# Fitting a nanobody to a Tol-pal system-associated thioesterase

How can a binder hold a surface that mixes oily side chains, charged groups and exposed backbone? Nonpolar patches need a matching shape, while polar groups need new hydrogen-bond partners once water is pushed aside. That is the problem posed by this site on the Tol-pal system-associated acyl-CoA thioesterase from Pseudomonadota.

Target sequence: MTEYRLPLRVYIEDTDAGGIVYYVNYLKYFERARTELIRALGIDKTAVMDDGSVFVVTSASIDYEAPARLDDQLEAIATVVRSGAAMIEFDQAVMRADEVLARGTVKVALTNGATGRPKRMPKTLRERLTGQR

Starting nanobody (VHH): QVQLQESGGGLVQAGSSLRLACAATGSISSFNIMGWYRQAPGKQRGMVAIIFSGGGTHYADSVKGRFTISRDNAKNTVYLQMNSLKPEDTATYYCHAVRVREVYNIIDEYNYWGQGTQVTVSS

This is the structural model for those sequences.
Amino acid sequence: MTEYRLPLRVYIEDTDAGGIVYYVNYLKYFERARTELIRALGIDKTAVMDDGSVFVVTSASIDYEAPARLDDQLEAIATVVRSGAAMIEFDQAVMRADEVLARGTVKVALTNGATGRPKRMPKTLRERLTGQR
Amino acid sequence: QVQLQESGGGLVQAGSSLRLACAATGSISSFNIMGWYRQAPGKQRGMVAIIFSGGGTHYADSVKGRFTISRDNAKNTVYLQMNSLKPEDTATYYCHAVRVREVYNIIDEYNYWGQGTQVTVSS
Repeated sequence: MTEYRLPLRVYIEDTDAGGIVYYVNYLKYFERARTELIRALGIDKTAVMDDGSVFVVTSASIDYEAPARLDDQLEAIATVVRSGAAMIEFDQAVMRADEVLARGTVKVALTNGATGRPKRMPKTLRERLTGQR
Repeated sequence: QVQLQESGGGLVQAGSSLRLACAATGSISSFNIMGWYRQAPGKQRGMVAIIFSGGGTHYADSVKGRFTISRDNAKNTVYLQMNSLKPEDTATYYCHAVRVREVYNIIDEYNYWGQGTQVTVSS
């Protein structure tokens, strides 16, 4: 199963006046984890984008379980659960040690940045997403 | 067109209980967070209690142990059980609902507020 675990720390800029992480920042943590997963598979995000290609979120769902706070040490997790020629489906979570703070499902598609139309992923990426090297 | 409608406020004596309810209606079917805020005259609006879609809760220190938030996801309704009420709890109580969404790499937070229900606690 293809998975990436991104360690991160909550900084003050991530929190609201009540001392908890702004809800939208969990989706940003999810995005960082997906980016590092693709990078770890040997695909430079810049190289994929050099021809105007971009990964776009086509849908995201997120359930919040508990708040994260300033200075928490967290792990943002991205796990590939399904992939097609132009799409990847991730299960994602934000953890504090063994505690789930947020979980969700995110679908992305590789697209032509100018037209917005789906674009086929490189063969090497498609094979690595399925655990083939 | 999302509308939040509070009910259950009123005038009560200190030590009494009240239960607030907030029903969500309109074209949206679910919220990531629902909760209650309150504002007394001359004060800033402050969080009272939040309940997350996954069931977790978060309370202001001033109400811990006295107030309980719960939700009925099938009815899109959130409740605040307020026990051992004090004159300091006197405020307008506002229902709050939040939806967090990402599409096409745009992350949006949608905030919905009720019109408020008055709670007055006399000594």

Numbering runs sequentially along each chain, without an antibody scheme. All structures and effects here are computed by modelling and comparing interfaces, and none is measured.

At the start, the nanobody's CDR1 and CDR2 loops sit around target Y23 and the stretch from I62 to P67. CDR3 reaches the helix bearing V24, L27 and K28, and the strand bearing F55 to V57. Every edit is in the binder, and each variant is made from, and compared with, the best design so far.

## 1. Is N32L a favourable change for binding?

Result: No, it is predicted to be highly unfavourable. In CDR1, N32 hydrogen-bonds to the backbone of target I62 and rests against Y64. Leucine touches I62 but cannot form that bond with its side chain. New contacts appear in CDR2, yet binder S53 loses its bond to target D63 and binder V100 leaves Y64. The asparagine probably helps position the loops.

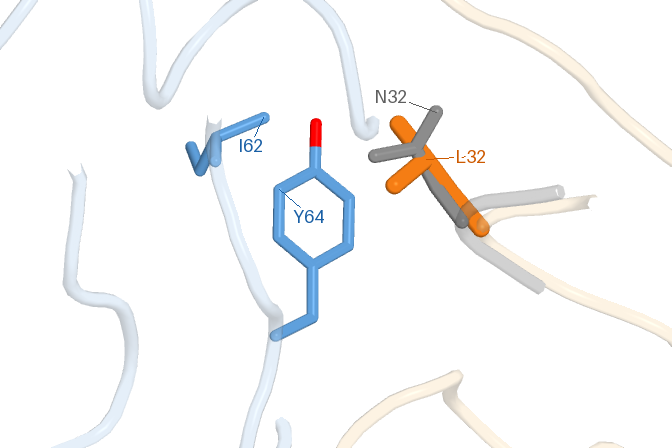
N32L beside target I62 and Y64, with the old side chain gray, the new one orange and target residues blue. These views use one predicted model apiece and draw its polar contacts as dashes; the text goes by what most predictions agree on, which may be fewer bonds.

## 2. Does N32L/V100W send binding up, down or leave it flat?

Result: Predicted binding goes far down. The model finds no reliable placement for this variant. Tryptophan might crowd the space that CDR3's V100 occupies against target V24 and Y64, but N32L is already costly alone, so V100W cannot be judged.

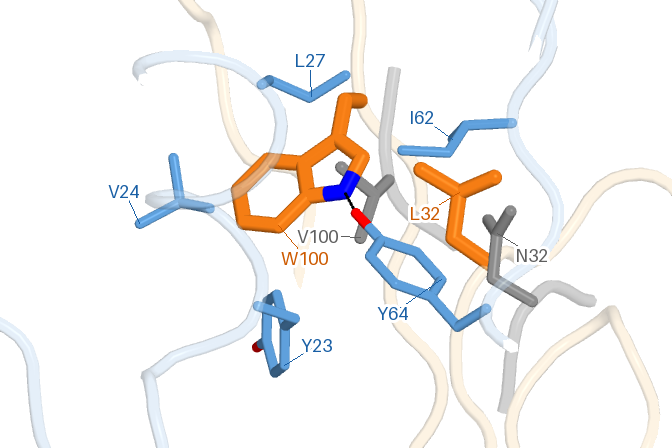
V100W and N32L with target Y23, V24, L27, I62 and Y64.

## 3. Is V98L/E102L/Y110K a tighter or a looser binder?

Result: Much looser, by prediction. Among these CDR3 residues, V98 lies against target Y23, E102 against V57, and Y110 has no consistent partner. The variant's placement is too uncertain to show which edit does the harm.

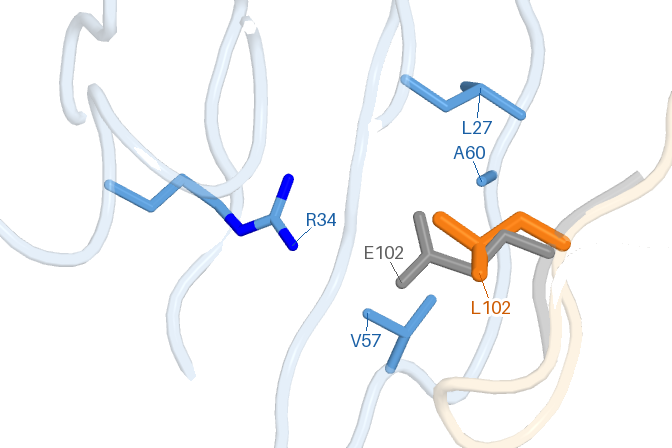
E102L with target L27, R34, V57 and A60.

## 4. Is I33W/G56E/Y104D bad news for binding?

Result: Yes, modelled binding suffers badly, and no dependable complex emerges. Binder I33 fits against target Y23 and Y64, where tryptophan may be too bulky. The other edits put negative charges near target E65 and the nonpolar V56. Any of these could contribute.

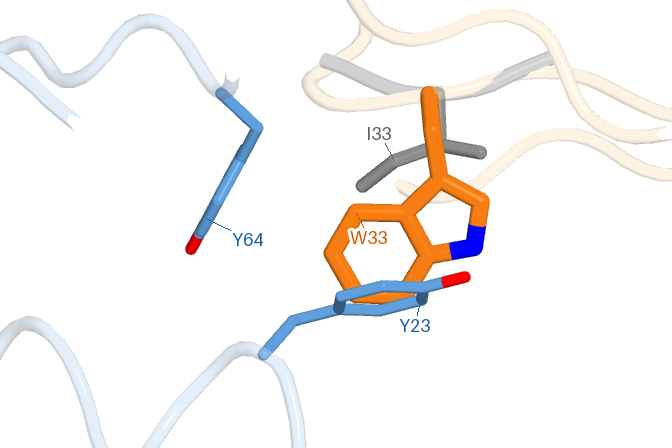
I33W, laid onto the earlier design's pose, with target Y23 and Y64.

## 5. How would G56S/I106L change the interaction?

Result: It is expected to weaken it. In CDR2, G56 only grazes target E65, whereas serine hydrogen-bonds to that residue's backbone. CDR3 position 106 has no steady partner before or after. The contacts do not explain the decline, and an added hydrogen bond evidently guarantees nothing.

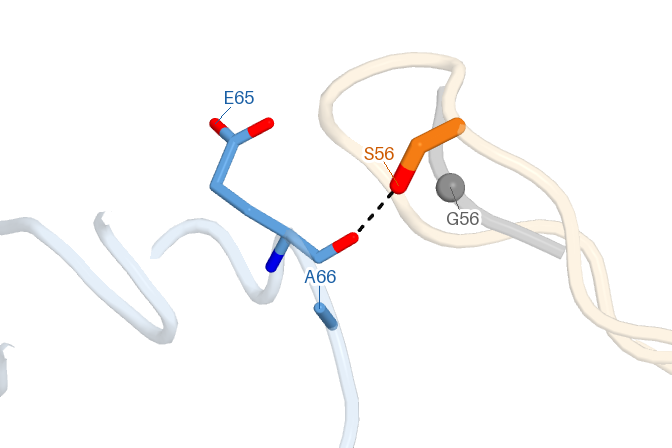
G56S with target E65 and A66.

## 6. Would E109L be a favourable edit?

Result: No, the prediction is strongly unfavourable. E109 in CDR3 only brushes target Y23 and V24, yet with leucine the model cannot settle on a binding position. Such light contact does not account for the loss. Perhaps the carboxylate supplies a polar interaction or supports the loop's shape.

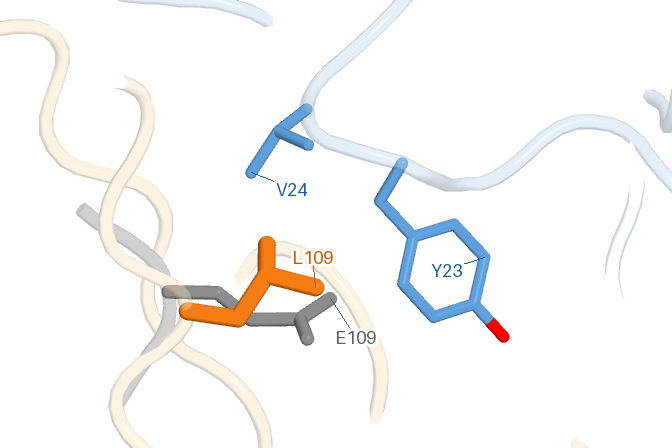
E109L, laid onto the earlier design's pose, with target Y23 and V24.

## 7. Up, down or flat: where does I33M/S53I take binding?

Result: Sharply down in the model, with no trustworthy placement. Isoleucine removes the hydroxyl with which binder S53 bonds to target D63, and methionine puts a longer chain at position 33, beside target Y23 and Y64. Either could upset the fit.

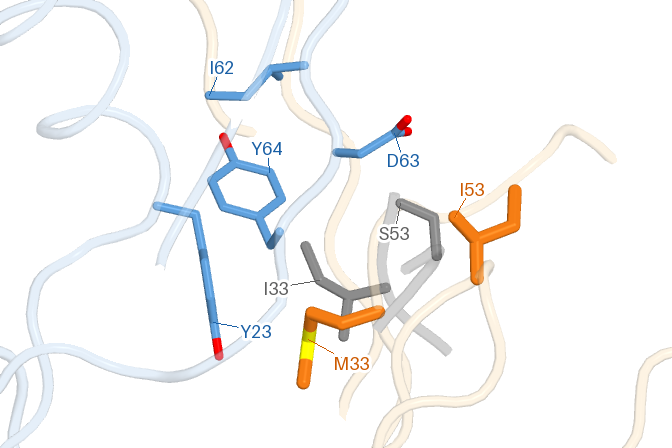
S53I and I33M with target Y23, I62, D63 and Y64.

## 8. Does H58W make the binder tighter or looser?

Result: Tighter, as predicted, and H58W is carried forward. In CDR2, H58 merely skims target I20, P67 and R69. Tryptophan settles against P67, and its broad aromatic face plausibly suits the proline ring. Binder framework residue M47 also reaches target G18, although binder V100 leaves V24.

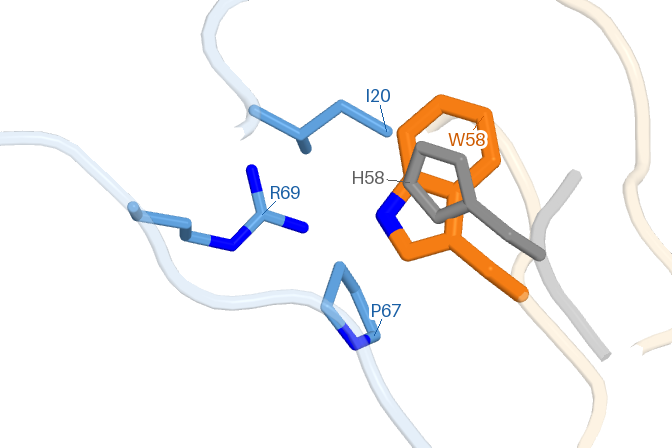
H58W with target I20, P67 and R69.

## 9. Does F52L/E102L/D108N spell trouble for binding?

Result: Yes, computed binding suffers. F52 in CDR2 spans target Y23 and Y64 through P67, but leucine retains only Y64 and A66. Binder L102 adds target L27 and A60 to its V57 contact, while position 108 still has no regular partner. Reduced coverage at 52 may outweigh the gains, though no edit is isolated.

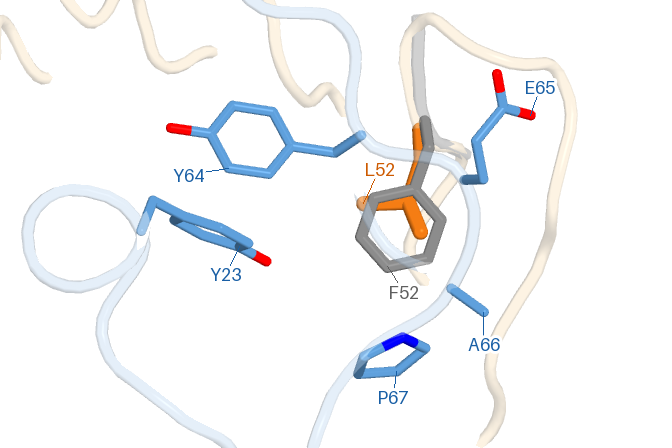
F52L with target Y23, Y64, E65, A66 and P67.

## 10. What would F52I/S53K/E109W do to the interaction?

Result: It would weaken it greatly, the model predicts, leaving no credible bound arrangement. The edits replace the binder's broad F52 ring, the S53 that bonds to target D63 and the Y64 backbone, and the E109 now resting against target V24. Lysine could in principle pair with D63, but that prospect does not rescue this combination.

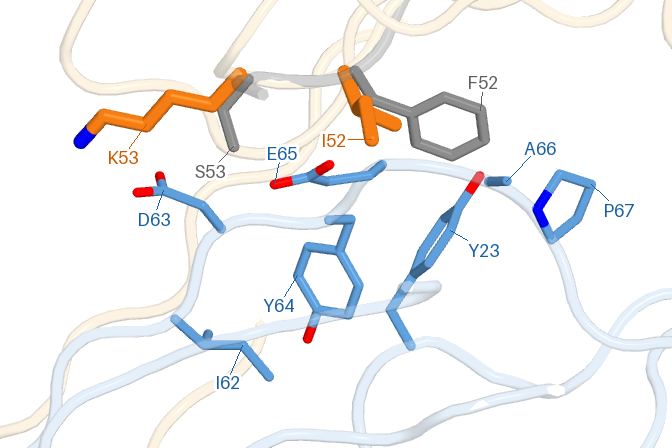
F52I and S53K, laid onto the earlier design's pose, with target Y23 and I62 through P67.

## 11. Is Y104S/N105T favourable for binding?

Result: No, it is predicted to be unfavourable. Both CDR3 positions keep hydrogen bonds to the backbone of target V57, but both lose contact with V56. Threonine also lacks N105's bond to the F55 backbone, and binder V100 leaves target L27. A thinner hold on this strand is a likely cause.

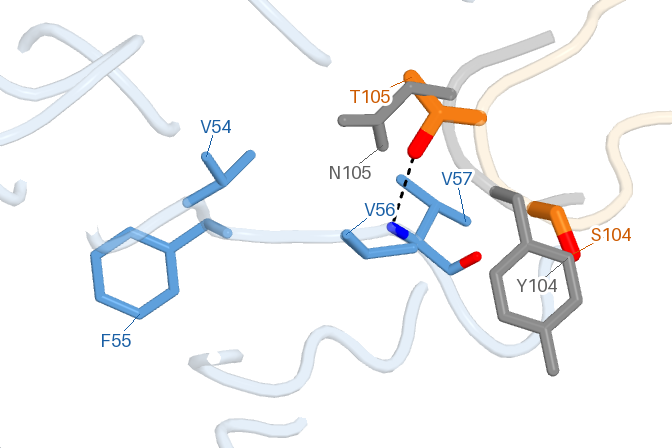
N105T and Y104S with target V54, F55, V56 and V57.

## 12. With I33V/F52M, is binding up, down or flat?

Result: Predicted binding is up, and both edits are kept. Binder V33 retains target Y23 but releases Y64, while M52 releases Y23 and still covers Y64 through P67. Binder M47 loses target G18. Fewer contacts do not explain a gain, though a smaller residue beside a flexible one may relieve crowding.

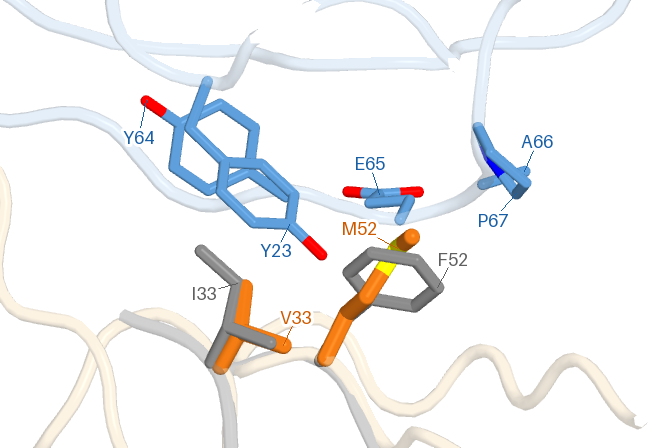
F52M and I33V with target Y23, Y64, E65, A66 and P67.

## 13. Should M52L/W58N bind more tightly or more loosely?

Result: More loosely, according to the model. Leucine at 52 picks up target Y23 but again misses E65 and P67. Asparagine at 58 trades tryptophan's contacts with target P67 and R69 for a hydrogen bond to R69. Neither position now covers the proline, which probably matters.

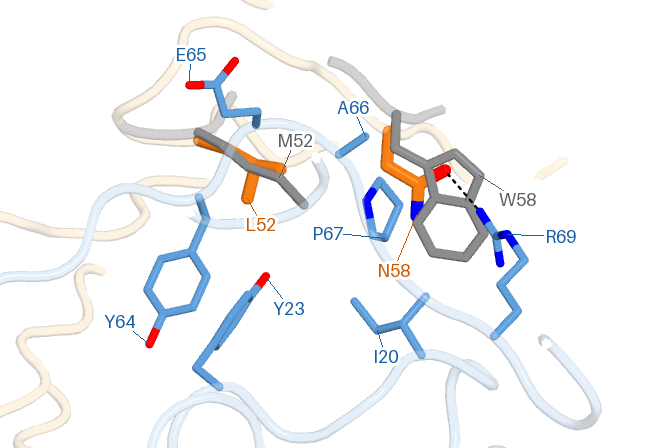
M52L and W58N with target I20, Y23, Y64 through P67, and R69.

## 14. Is Y104L bad news for binding?

Result: No, the prediction is roughly neutral, and the best design so far keeps Y104. Leucine loses contact with target V56 but preserves the backbone-to-backbone bond with V57, so the ring appears dispensable. This casts suspicion on N105T in variant 11, although serine at 104 may have its own cost.

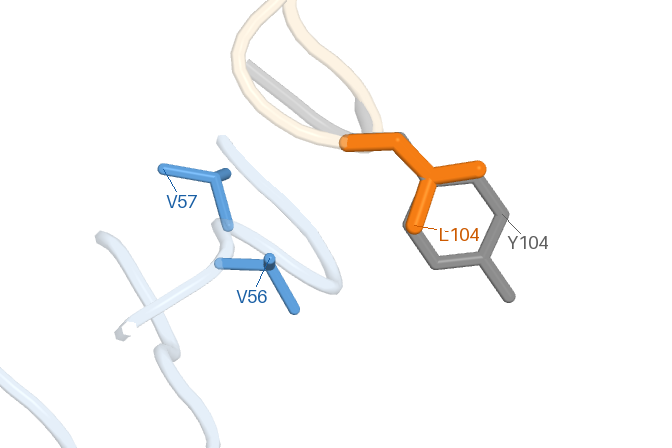
Y104L with target V56 and V57.

## 15. How would I50L/S53N/I107M affect the interaction?

Result: It is predicted to strengthen it, and all these edits are kept. Binder N53 preserves serine's bonds to target D63 and the Y64 backbone, adds one to the I62 backbone, and lies against D63. In CDR3, M107 gives up target V24, keeps L27 and reaches K28 and E31. CDR2 position 50 still only grazes target I20 and Y23.

Elsewhere, binder V33, M47 and V100 gain target Y64, I20 and Y23, respectively. The amide's extra bond and methionine's reach may both help, but the credit cannot be divided.

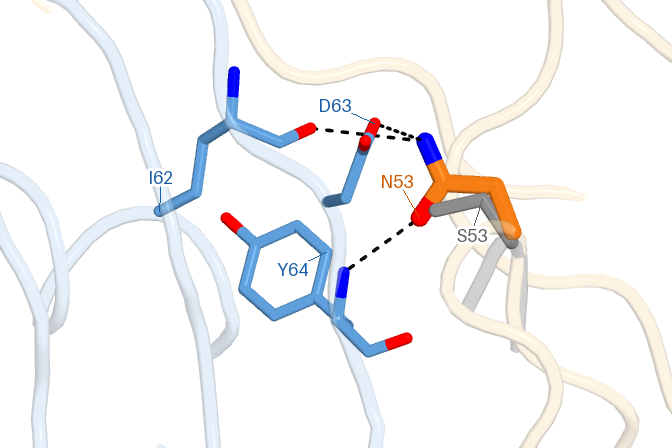
S53N with target I62, D63 and Y64.

## What this target wants from a binder

The best design overall is variant 15, carrying I33V/I50L/F52M/S53N/H58W/I107M. Its interface is modelled with confidence, and its predicted binding is far better than that of the start.

Final sequence: QVQLQESGGGLVQAGSSLRLACAATGSISSFNVMGWYRQAPGKQRGMVALIMNGGGTWYADSVKGRFTISRDNAKNTVYLQMNSLKPEDTATYYCHAVRVREVYNIMDEYNYWGQGTQVTVSS

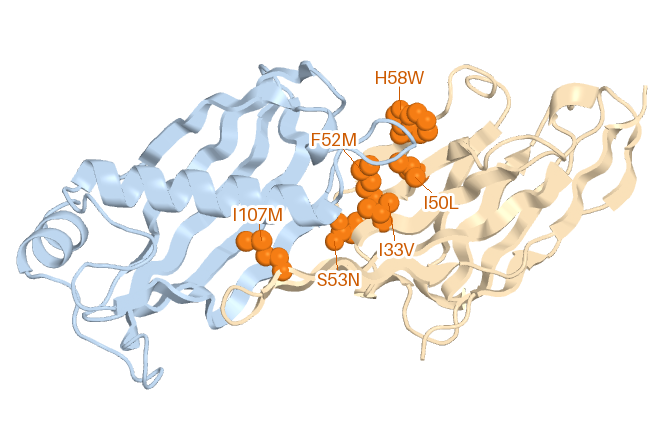
The whole final complex, with the target pale blue, the binder pale orange and side chains that differ from the start as orange spheres.

The predictions favor polar partners for the target's exposed backbone. Binder N32, N53 and G54 engage the I62 to Y64 strand, while N105 and the backbone of residue 104 hold F55 and V57. In the final model, binder E109 bonds to the backbone of target Y23 and V24, which may explain its sensitivity.

Around these bonds, they favor well-fitted nonpolar side chains: compact valines at binder positions 33, 98 and 100 against target Y23, methionine at 52 along Y64 to P67, tryptophan at 58 over P67, and methionine at 107 along the helix. Of these choices, only W58 shows a gain as a single edit.

The clearest edits to avoid are leucine for N32 or E109, each heavily penalized alone. Combined edits also suggest caution about enlarging position 33, placing isoleucine or lysine at 53, replacing N105, or leaving target P67 uncovered.